# Designing a nanobody against YkhA

The target is YkhA, a putative acyl-CoA thioester hydrolase from Bacillales.

Target sequence: MSLTPKKPAESQVEMADIILPAQTNALGTIFGGEVMSYVDRIASIAASRHSGQSVVTASFDSLDFLSPIRLGEVILLRAVVTWTGRTSMEIMVTIEAENSRTGERRVTGVSFLTFVAVDHAGRPVEVPPLEPETDAEKYQFELAKDRAAHRKQRREKFVY

Starting nanobody, numbered sequentially along its chain: QVQLVESGGGLVQAGGSLRLSCAASGSSISKYDMGWYRQAPGKQRELVAVILLFGGTKYADSVEGRSTISSDNAKNTVYLQLSSLKPEDTAVYYCNAFDYSIRSKDPFKYYWGQGTQVTVSS

Structure prediction before any mutation:
């Protein structure tokens, strides 16, 4: 039994928001937890679009920053599915900051998350295979295979 | 918006070494994953090595242990050092840049050089 494959473009999501004082530390830079909240929410939408199901966050695999995001800047995010297992999906989230006065943008971080599709009873369900189309999408898919293998290896080392 | 030009290819004897260069213009290499691919006649283009923007390097199994990717941000140039060359390393070698930036229509953007021929004689 097979599901019709989906291309990354079919589920990608973008969002933007302005950084407010309540989200920043005393130096006027956004707290990491605020960024994680943006990232988790946009990634869950991409995972839901890909699977057509409710989803749960299985892991917040990484969040890497190049630079801080400051009060008054615009945070921009794009979520793209980069890999699928049987019931799981890896989502890559790119994070940008935009200077609200000049409109200049810079990539400030990247994050990878793993979601699992679930039915109404919370049981894992199969997801469509990912069909990378462009060379850039295939590049990310190949890197994602390595990330998935490392996640599996880590779980095997930490038996409860 | 980055333009990439490869150089340093040529004919080399098996067991020899070669250093490929990729000069970038129009944008800083520090904004991208910078990589090398190769394509032998009749085969699909394959990854050789990459420097990830967010740290680390990755190598294809076929060149691991005998290749080194490096960068010089001041010269805006990426290098691929190949050693212990084999006839099966014969290919056109391409430099590329992966752009993480958010674009309105495409999820990702790749930039490619024109390639440089490497020929390894037995």
């Amino acid at each position: 039994m097979s599901l019709t494959p989906k291309k990354p473009a079919e589920s990608q999501v973008e969002m933007a928001d302005i950084i407010l004082p309540a989200q920043t530390n005393a130096l006027g830079t956004i707290f990491g937890g605020e960024v994680m909240s943006y990232v988790d929410r946009i990634a869950s939408i991409a995972a839901s679009r890909h699977s057509g199901q409710s989803v749960v966050t299985a892991s917040f695999d990484s969040l890497d920053f190049l630079s801080p995001i400051r009060l008054g800047e615009v945070i921009l995010l794009r979520a793209v599915v980069t890999w699928t297992g049987r019931t799981s999906m890896e989502i890559m989230v790119t994070i940008e900051a935009e200077n609200s006065r000049t409109g200049e943008r810079r990539v400030t971080g990247v994050s990878f998350l793993t979601f699992v599709a679930v039915d109404h009873a919370g049981r894992p369900v199969e997801v469509p295979p990912l069909e990378p189309e462009t060379d850039a999408e295939k590049y990310q898919f190949e890197l994602a295979k390595d990330r998935a293998a490392h996640r599996k290896q880590r779980r095997e080392k930490f038996v409860y | 918006q980055v333009q990439l030009v490869e150089s340093g290819g040529g004919l080399v004897q098996a067991g020899g070494s070669l250093r490929l260069s990729c000069a970038a213009s129009g944008s800083s290499i520090s904004k991208y994953d910078m990589g090398w691919y190769r394509q032998a006649p009749g085969k699909q283009r394959e990854l050789v090595a990459v420097i990830l923007l967010f740290g680390g390097t990755k190598y294809a199994d076929s060149v691991e242990g005998r290749s080194t990717i490096s960068s010089d941000n001041a010269k805006n140039t990426v290098y691929l050092q190949l050693s212990s060359l084999k006839p099966e390393d014969t290919a056109v070698y391409y430099c590329n840049a992966f752009d993480y930036s958010i674009r309105s229509k495409d999820p990702f953007k790749y930039y490619w050089g024109q390639g440089t021929q490497v020929t390894v004689s037995s």

Every structure and outcome here comes from computer prediction, and none has been measured.

## CDR2 and the middle of CDR3

Which better describes the Leu53Pro design: a stronger predicted binder than the template, meaning the best design so far, or a weaker one? A far weaker one. The binder's Leu53, in CDR2, rests against target Leu66, and with proline there is no credible bound arrangement. Proline shortens the side chain and constrains the backbone, either of which could disturb the loop.

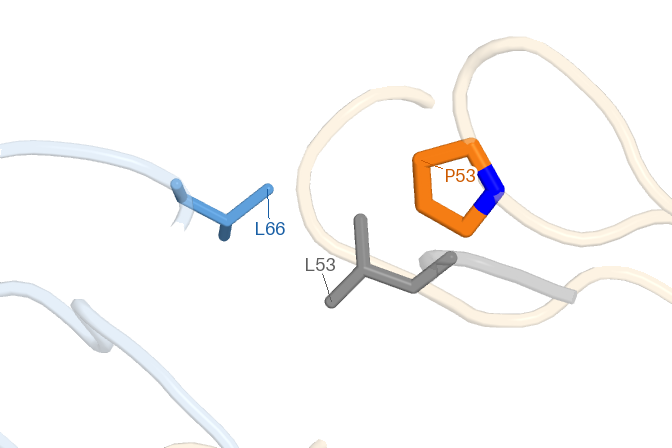
Leu53Pro is overlaid on the template's pose near target Leu66, with the old side chain gray, the new one orange and target residues blue. In every panel, a dashed line is a polar contact in that particular model; the text goes by what most predictions agree on, which may be fewer bonds.

Does Ser101Ile, in CDR3, undermine what the template does well? Yes, it is predicted to undermine it badly. Serine only grazes target Glu96 and Val107, yet the isoleucine design finds no reliable placement. Such light contacts do not explain the loss, though a branched side chain may crowd the loop.

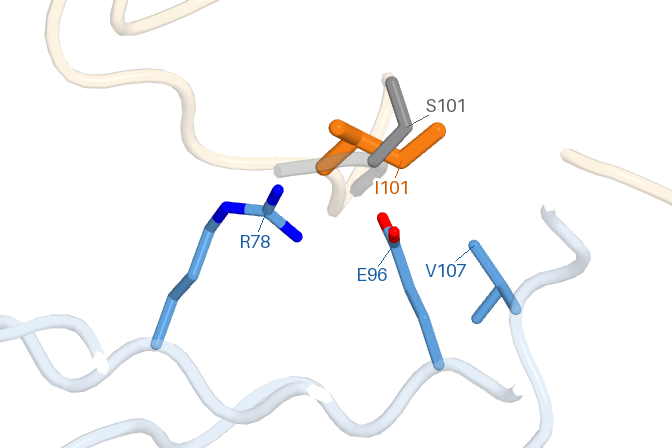
Ser101Ile is shown with target Arg78, Glu96 and Val107.

What would you expect Arg103Ala to do to binding, if anything? It is predicted to strengthen it, and this design becomes the template. Old and new side chains alike just brush target Glu14 and Arg78, while binder Pro107 loses its contact with target Gln12. Removing a positive charge near Arg78 may ease repulsion, but the contacts do not show why it helps.

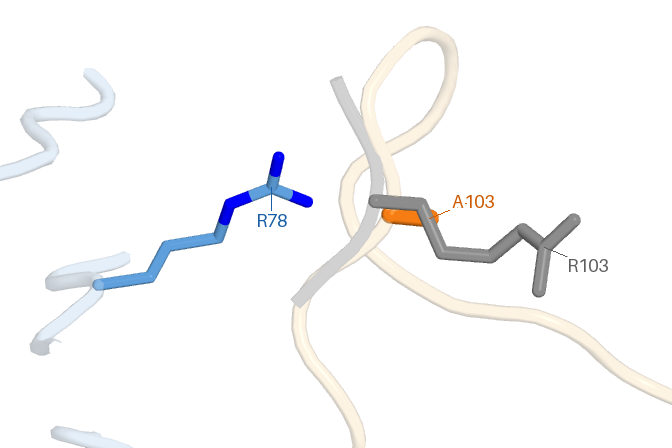
Arg103Ala is shown beside target Arg78.

Is a design with Leu53Ile and Tyr100Lys a stronger or weaker predicted binder? Far weaker, with no dependable pose. In the template, binder Leu53 skims target Leu66, while Tyr100 lies against target Met92 and Val110 and makes a backbone hydrogen bond with Thr94. Lysine seems ill suited to that largely nonpolar patch, but either mutation could be responsible.

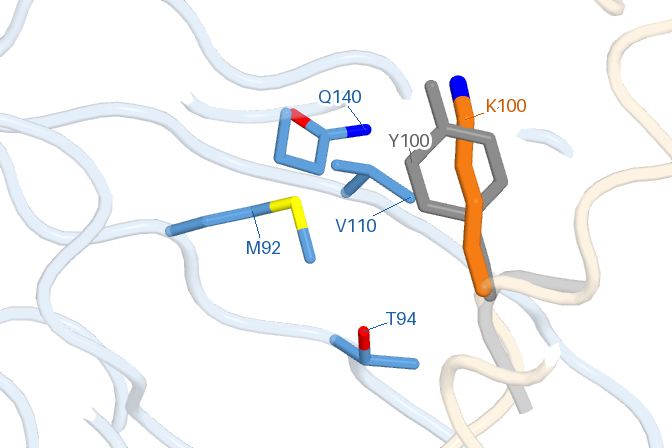
Tyr100Lys is overlaid on the template's pose with target Met92, Thr94, Val110 and Gln140.

## The target's helix and neighboring strands

Does Tyr110Leu, late in CDR3, undercut the template? No, it builds on it with a large predicted gain and is carried forward. Leucine keeps tyrosine's contacts with Asp135, Ala136 and Tyr139 on the target's helix. The binder's framework also joins in: Tyr37 meets target Tyr139, and Trp112 hydrogen bonds to target Asp135. The smaller side chain may let the helix settle closer.

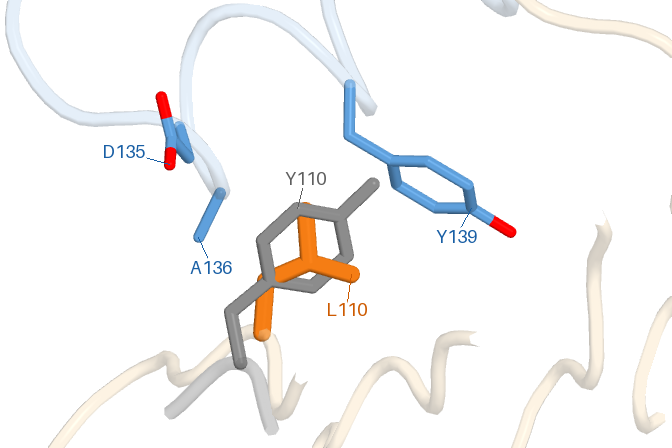
Tyr110Leu is shown with target Asp135, Ala136 and Tyr139.

How would you expect Tyr100His to affect binding? The prediction is a sharp weakening. Histidine retains the backbone bond to target Arg78 and the contacts with Met92 and Val110, and adds Val107, but loses the backbone bond to Thr94. Binder Phe54 gains contacts, while Asp33 and Val50 let go of target Tyr139. The smaller, more polar ring appears to shift the binder at the helix's expense.

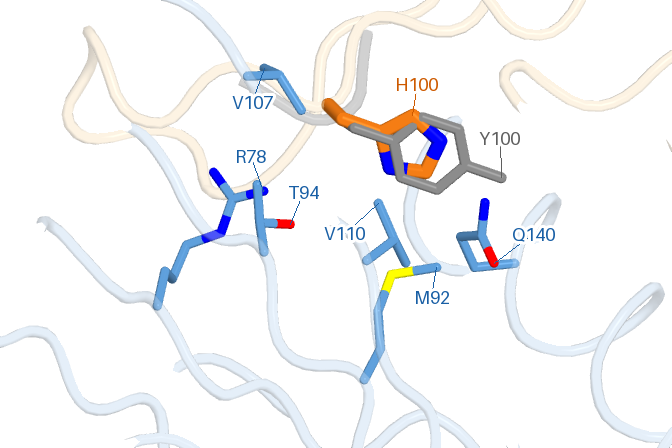
Tyr100His is shown with target Arg78, Met92, Thr94, Val107, Val110 and Gln140.

Would you call the Phe108Gln design, altered in CDR3, a stronger binder or a weaker one? Neither; it is predicted to bind about equally, and the template stays. Phenylalanine lies against target Met92, Ala136, Glu137 and Gln140, whereas glutamine only grazes Ala136. New contacts from binder Phe54 and Tyr100 to the target's strands may offset this and the losses at target Tyr139 and Thr94.

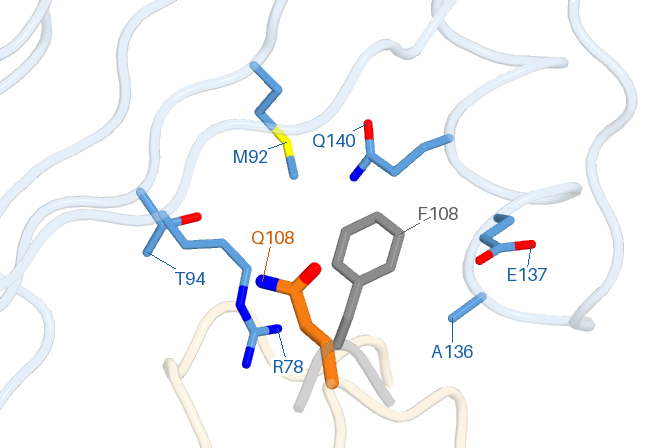
Phe108Gln is shown with target Arg78, Met92, Thr94, Ala136, Glu137 and Gln140.

Do Asp33Ala in CDR1 and Lys58Val in CDR2 undermine the template? Yes, predicted binding falls steeply. Alanine cannot make Asp33's hydrogen bond to target Tyr139, and valine hardly reaches target Asp146, whose charge lysine complements. Binder Trp112 also loses its bond to target Asp135. Both mutations remove polar groups facing the helix, and their effects cannot be separated.

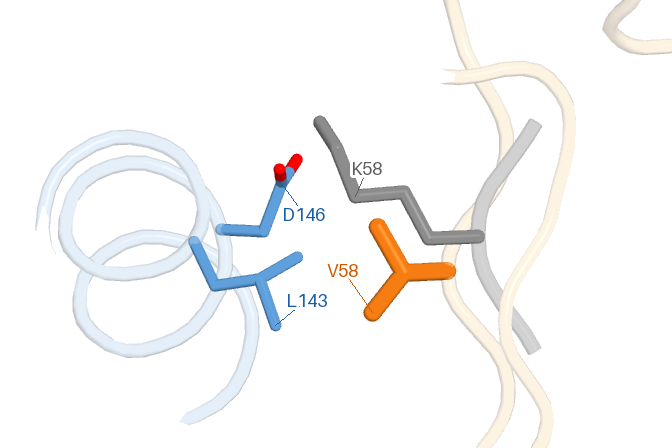
Lys58Val is shown with target Leu143 and Asp146.

What might Asp33Asn and Ser101Gly do together? They are predicted to weaken binding greatly. Asparagine keeps the hydrogen bond to target Tyr139 but no longer nestles against it, and binder Val50 loses that contact too. Glycine gives up Ser101's backbone bond to target Arg78, perhaps by loosening the loop. Either the lost charge or the added flexibility could matter.

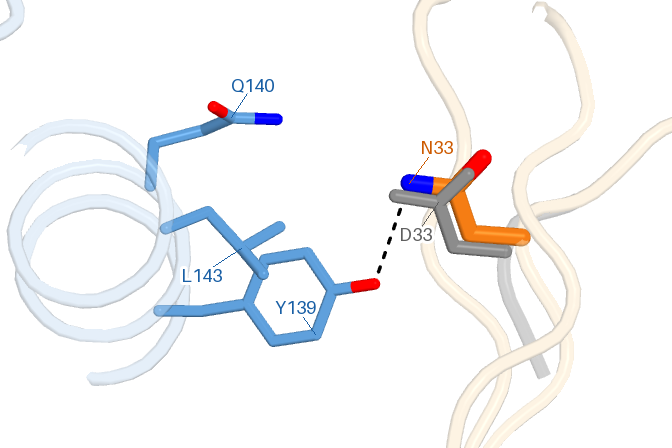
Asp33Asn is shown with target Tyr139, Gln140 and Leu143.

Is the design combining Phe108Gln and Lys109Glu stronger or weaker than the template? Stronger, by prediction, and both mutations are carried forward. This time Gln108 trades phenylalanine's partners for contact with target Arg78 and a hydrogen bond to Thr94. Binder Tyr100 leaves target Met92 and Val110 for Val107 and loses its bond to Thr94, while Phe54 gains target Val107 and Gly109.

Since Phe108Gln alone changes little, Lys109Glu seems to make the difference, at least beside glutamine. Position 109 only brushes target Ala136 in either form, so the charge reversal may act indirectly, through the loop's shape.

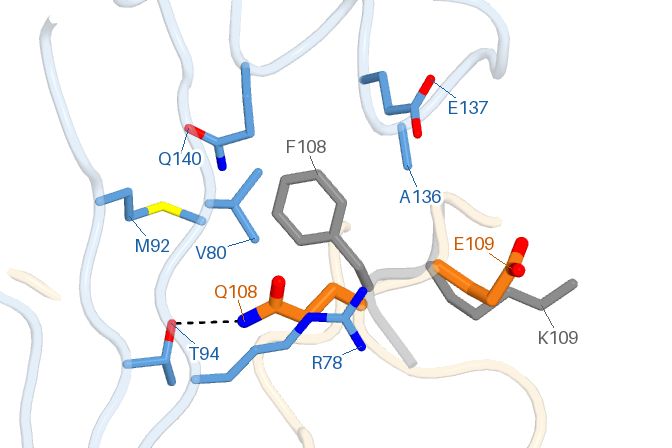
Phe108Gln and Lys109Glu are shown with target Arg78, Val80, Met92, Thr94, Ala136, Glu137 and Gln140.

## CDR3 along the strands and helix

Does pairing Ser101Arg with Ile102Met set the template back? Yes, severely in the prediction. Ser101 now hydrogen bonds to target Glu96, and arginine, despite its complementary charge, lies against Val107 instead. Methionine keeps isoleucine's hold on target Leu76, Leu77, Arg78 and Glu96 but misses Thr94. Binder Gln108 also loses its partners, suggesting that one or both longer side chains displace the loop.

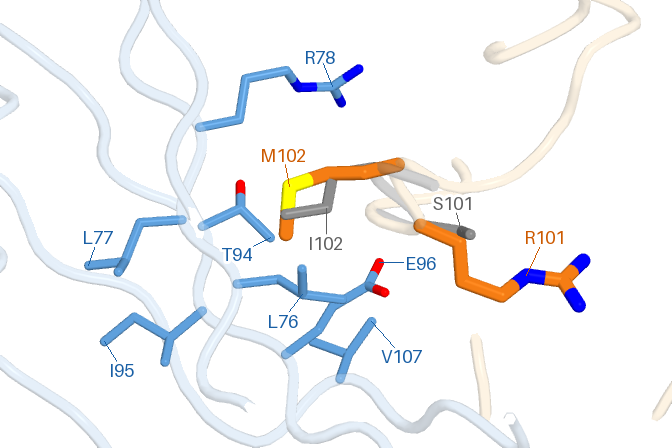
Ile102Met and Ser101Arg are shown with target Leu76, Leu77, Arg78, Thr94, Ile95, Glu96 and Val107.

What would you expect from Phe98His with Leu110Ile? Much weaker predicted binding. Binder Phe98, in CDR3, spans target Ala136, Tyr139 and Gln140, but histidine keeps only Tyr139. Isoleucine at 110 loses Tyr139, as does binder Tyr37. A more polar ring and a differently branched side chain seem to cover the helix less well, though neither is tested alone.

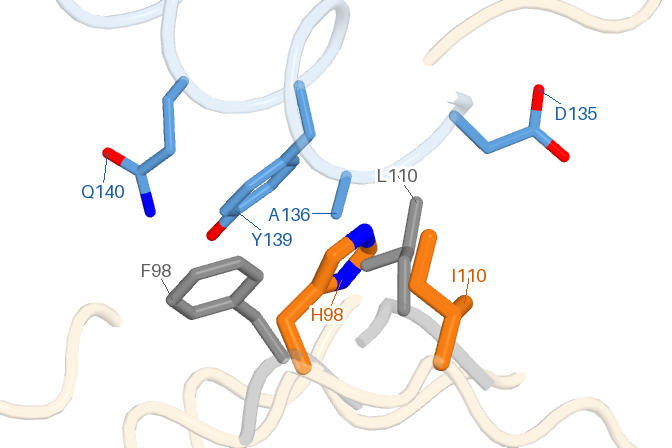
Leu110Ile and Phe98His are shown with target Asp135, Ala136, Tyr139 and Gln140.

Does Asp106Glu make for a stronger predicted binder or a weaker one? A weaker one. The template's Asp106 has no consistent target partner, and glutamate merely grazes target Arg78. Binder Ala103 loses contact with target Arg105, while Tyr100 regains Met92 and Val110. These shifts offer no clear explanation.

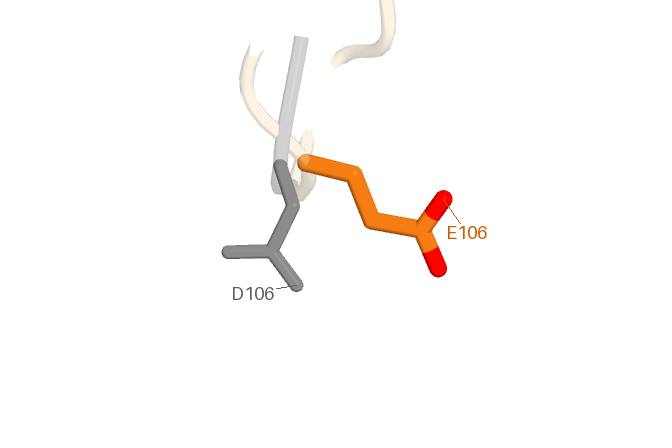
Asp106Glu is shown, with no target residue near enough to draw.

Do Tyr100Arg and Ile102Arg undermine the template? Yes, the predicted loss is large, and no convincing complex forms. Binder Tyr100 rests on target Thr94 and Val107, while Ile102 fits against Leu76, Leu77, Arg78, Thr94 and Glu96. Long, positive side chains probably suit these spots poorly, especially beside Arg78.

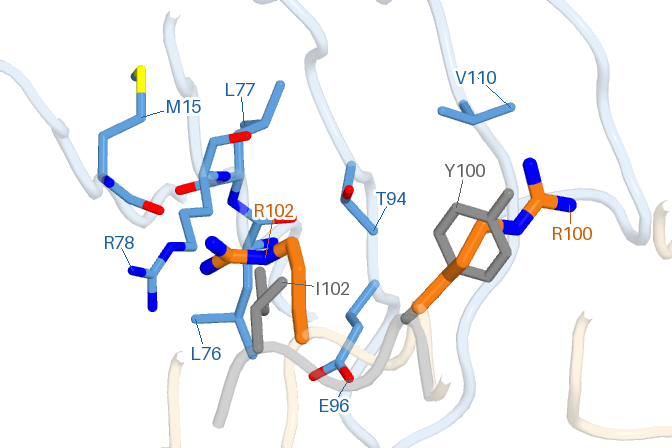
Ile102Arg and Tyr100Arg are overlaid on the template's pose with target Met15, Leu76, Leu77, Arg78, Thr94, Glu96 and Val110.

What do you suppose Ser101Trp does to binding? It is predicted to weaken it heavily. Tryptophan exchanges serine's hydrogen bond to target Glu96 for contact with Val107, and binder Gln108 comes away from target Arg78 and Thr94. With isoleucine, glycine and arginine also appearing in poor designs, this position seems to need a small side chain that can hydrogen bond.

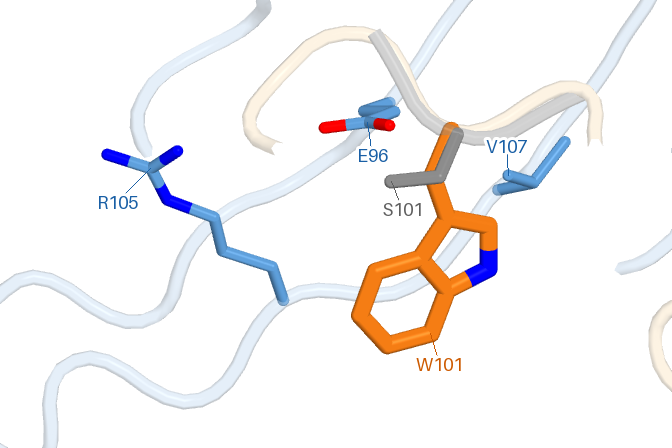
Ser101Trp is shown with target Glu96, Arg105 and Val107.

## Nonpolar positions in CDR2 and CDR3

Which describes Leu52Phe with Leu110Phe: stronger predicted binding or weaker? Weaker. Phe52 presses on target Leu143, which leucine only skims, and Phe110 keeps the same helix partners. However, binder Tyr37 loses target Tyr139, and Ser101 loses its bond to target Glu96. As with tyrosine, a ring at 110 may hold the framework away, although Phe52 could contribute.

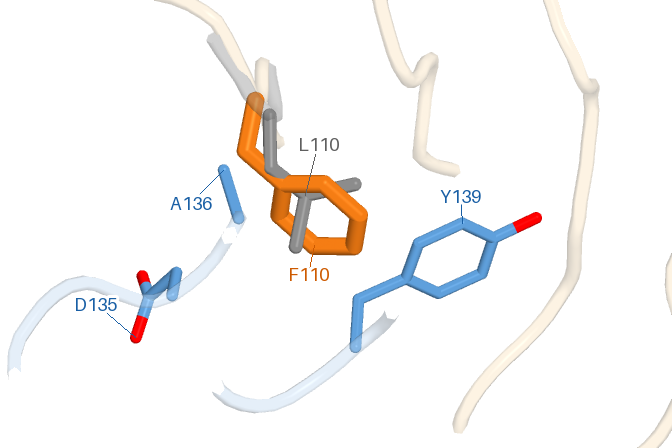
Leu110Phe is shown with target Asp135, Ala136 and Tyr139.

Do Tyr100Leu and Pro107Tyr detract from the template? Yes, greatly, according to the prediction. Leucine only brushes target Thr94 and Val107, where tyrosine sits firmly. Binder Pro107 leans on target Arg78, but its replacement finds no lasting partner. Lost ring surface at 100, lost rigidity at 107, or both may be responsible.

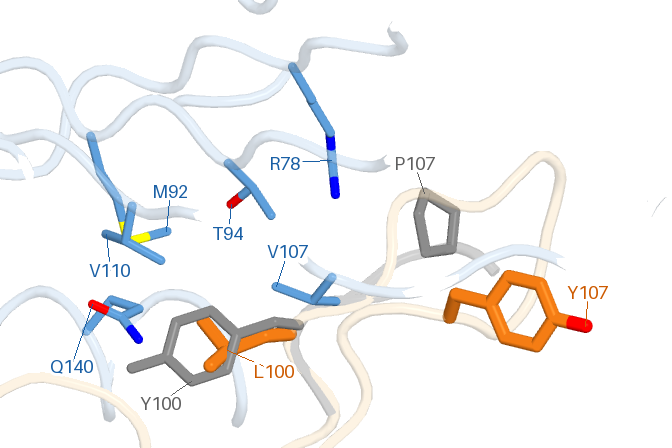
Tyr100Leu and Pro107Tyr are shown with target Arg78, Met92, Thr94, Val107, Val110 and Gln140.

How would you expect Phe54Ile and Phe98Val to change binding? They are predicted to weaken it. Binder Phe54 covers target Asp64, Leu66, Val107, Gly109 and Val110, while isoleucine keeps only Asp64 and Val110. Val98 retains just target Tyr139. Binder Tyr100 picks up a hydrogen bond to target Gln140, apparently too little to make up for the smaller side chains.

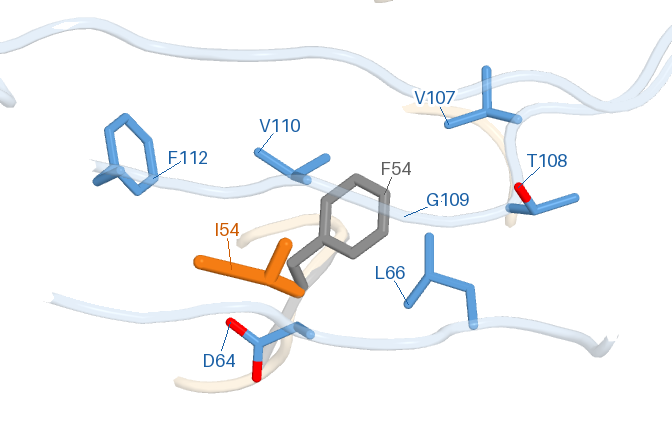
Phe54Ile is shown with target Asp64, Leu66, Val107, Thr108, Gly109, Val110 and Phe112.

## What the target asks of a binder

The best design carries Arg103Ala, Phe108Gln, Lys109Glu and Tyr110Leu. It is predicted to bind far better than the starting nanobody, with a confidently modelled interface.

Final sequence: QVQLVESGGGLVQAGGSLRLSCAASGSSISKYDMGWYRQAPGKQRELVAVILLFGGTKYADSVEGRSTISSDNAKNTVYLQLSSLKPEDTAVYYCNAFDYSIASKDPQELYWGQGTQVTVSS

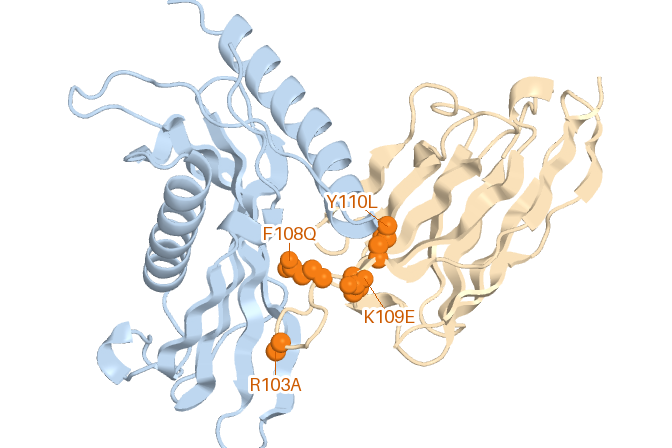
The whole final complex is shown with the target pale blue, the binder pale orange and the side chains that differ from the start as orange spheres.

Along the target's helix, the predictions favor surrounding Tyr139 with the binder's Asp33, Tyr37, Phe98 and a compact, nonpolar Leu110. Binder Trp112 adds a hydrogen bond to target Asp135, and Lys58 a salt bridge to target Asp146.

On the strands and adjoining loop, they favor aromatic binder residues at 54 and 100, leucine at 53, a small polar Ser101 facing target Glu96, and nonpolar Ile102 and Pro107 near target Arg78. Alanine is preferred to arginine at 103, and Gln108, bonded to target Thr94, pays off when Glu109 accompanies it.

The predictions argue against proline at 53, bulk at 101, histidine at 100 and a longer acid at 106. Less firmly, because the mutations come in pairs, they disfavor positive charges at 100 and 102, smaller side chains at 54 and 98, and loss of the charges at 33 and 58.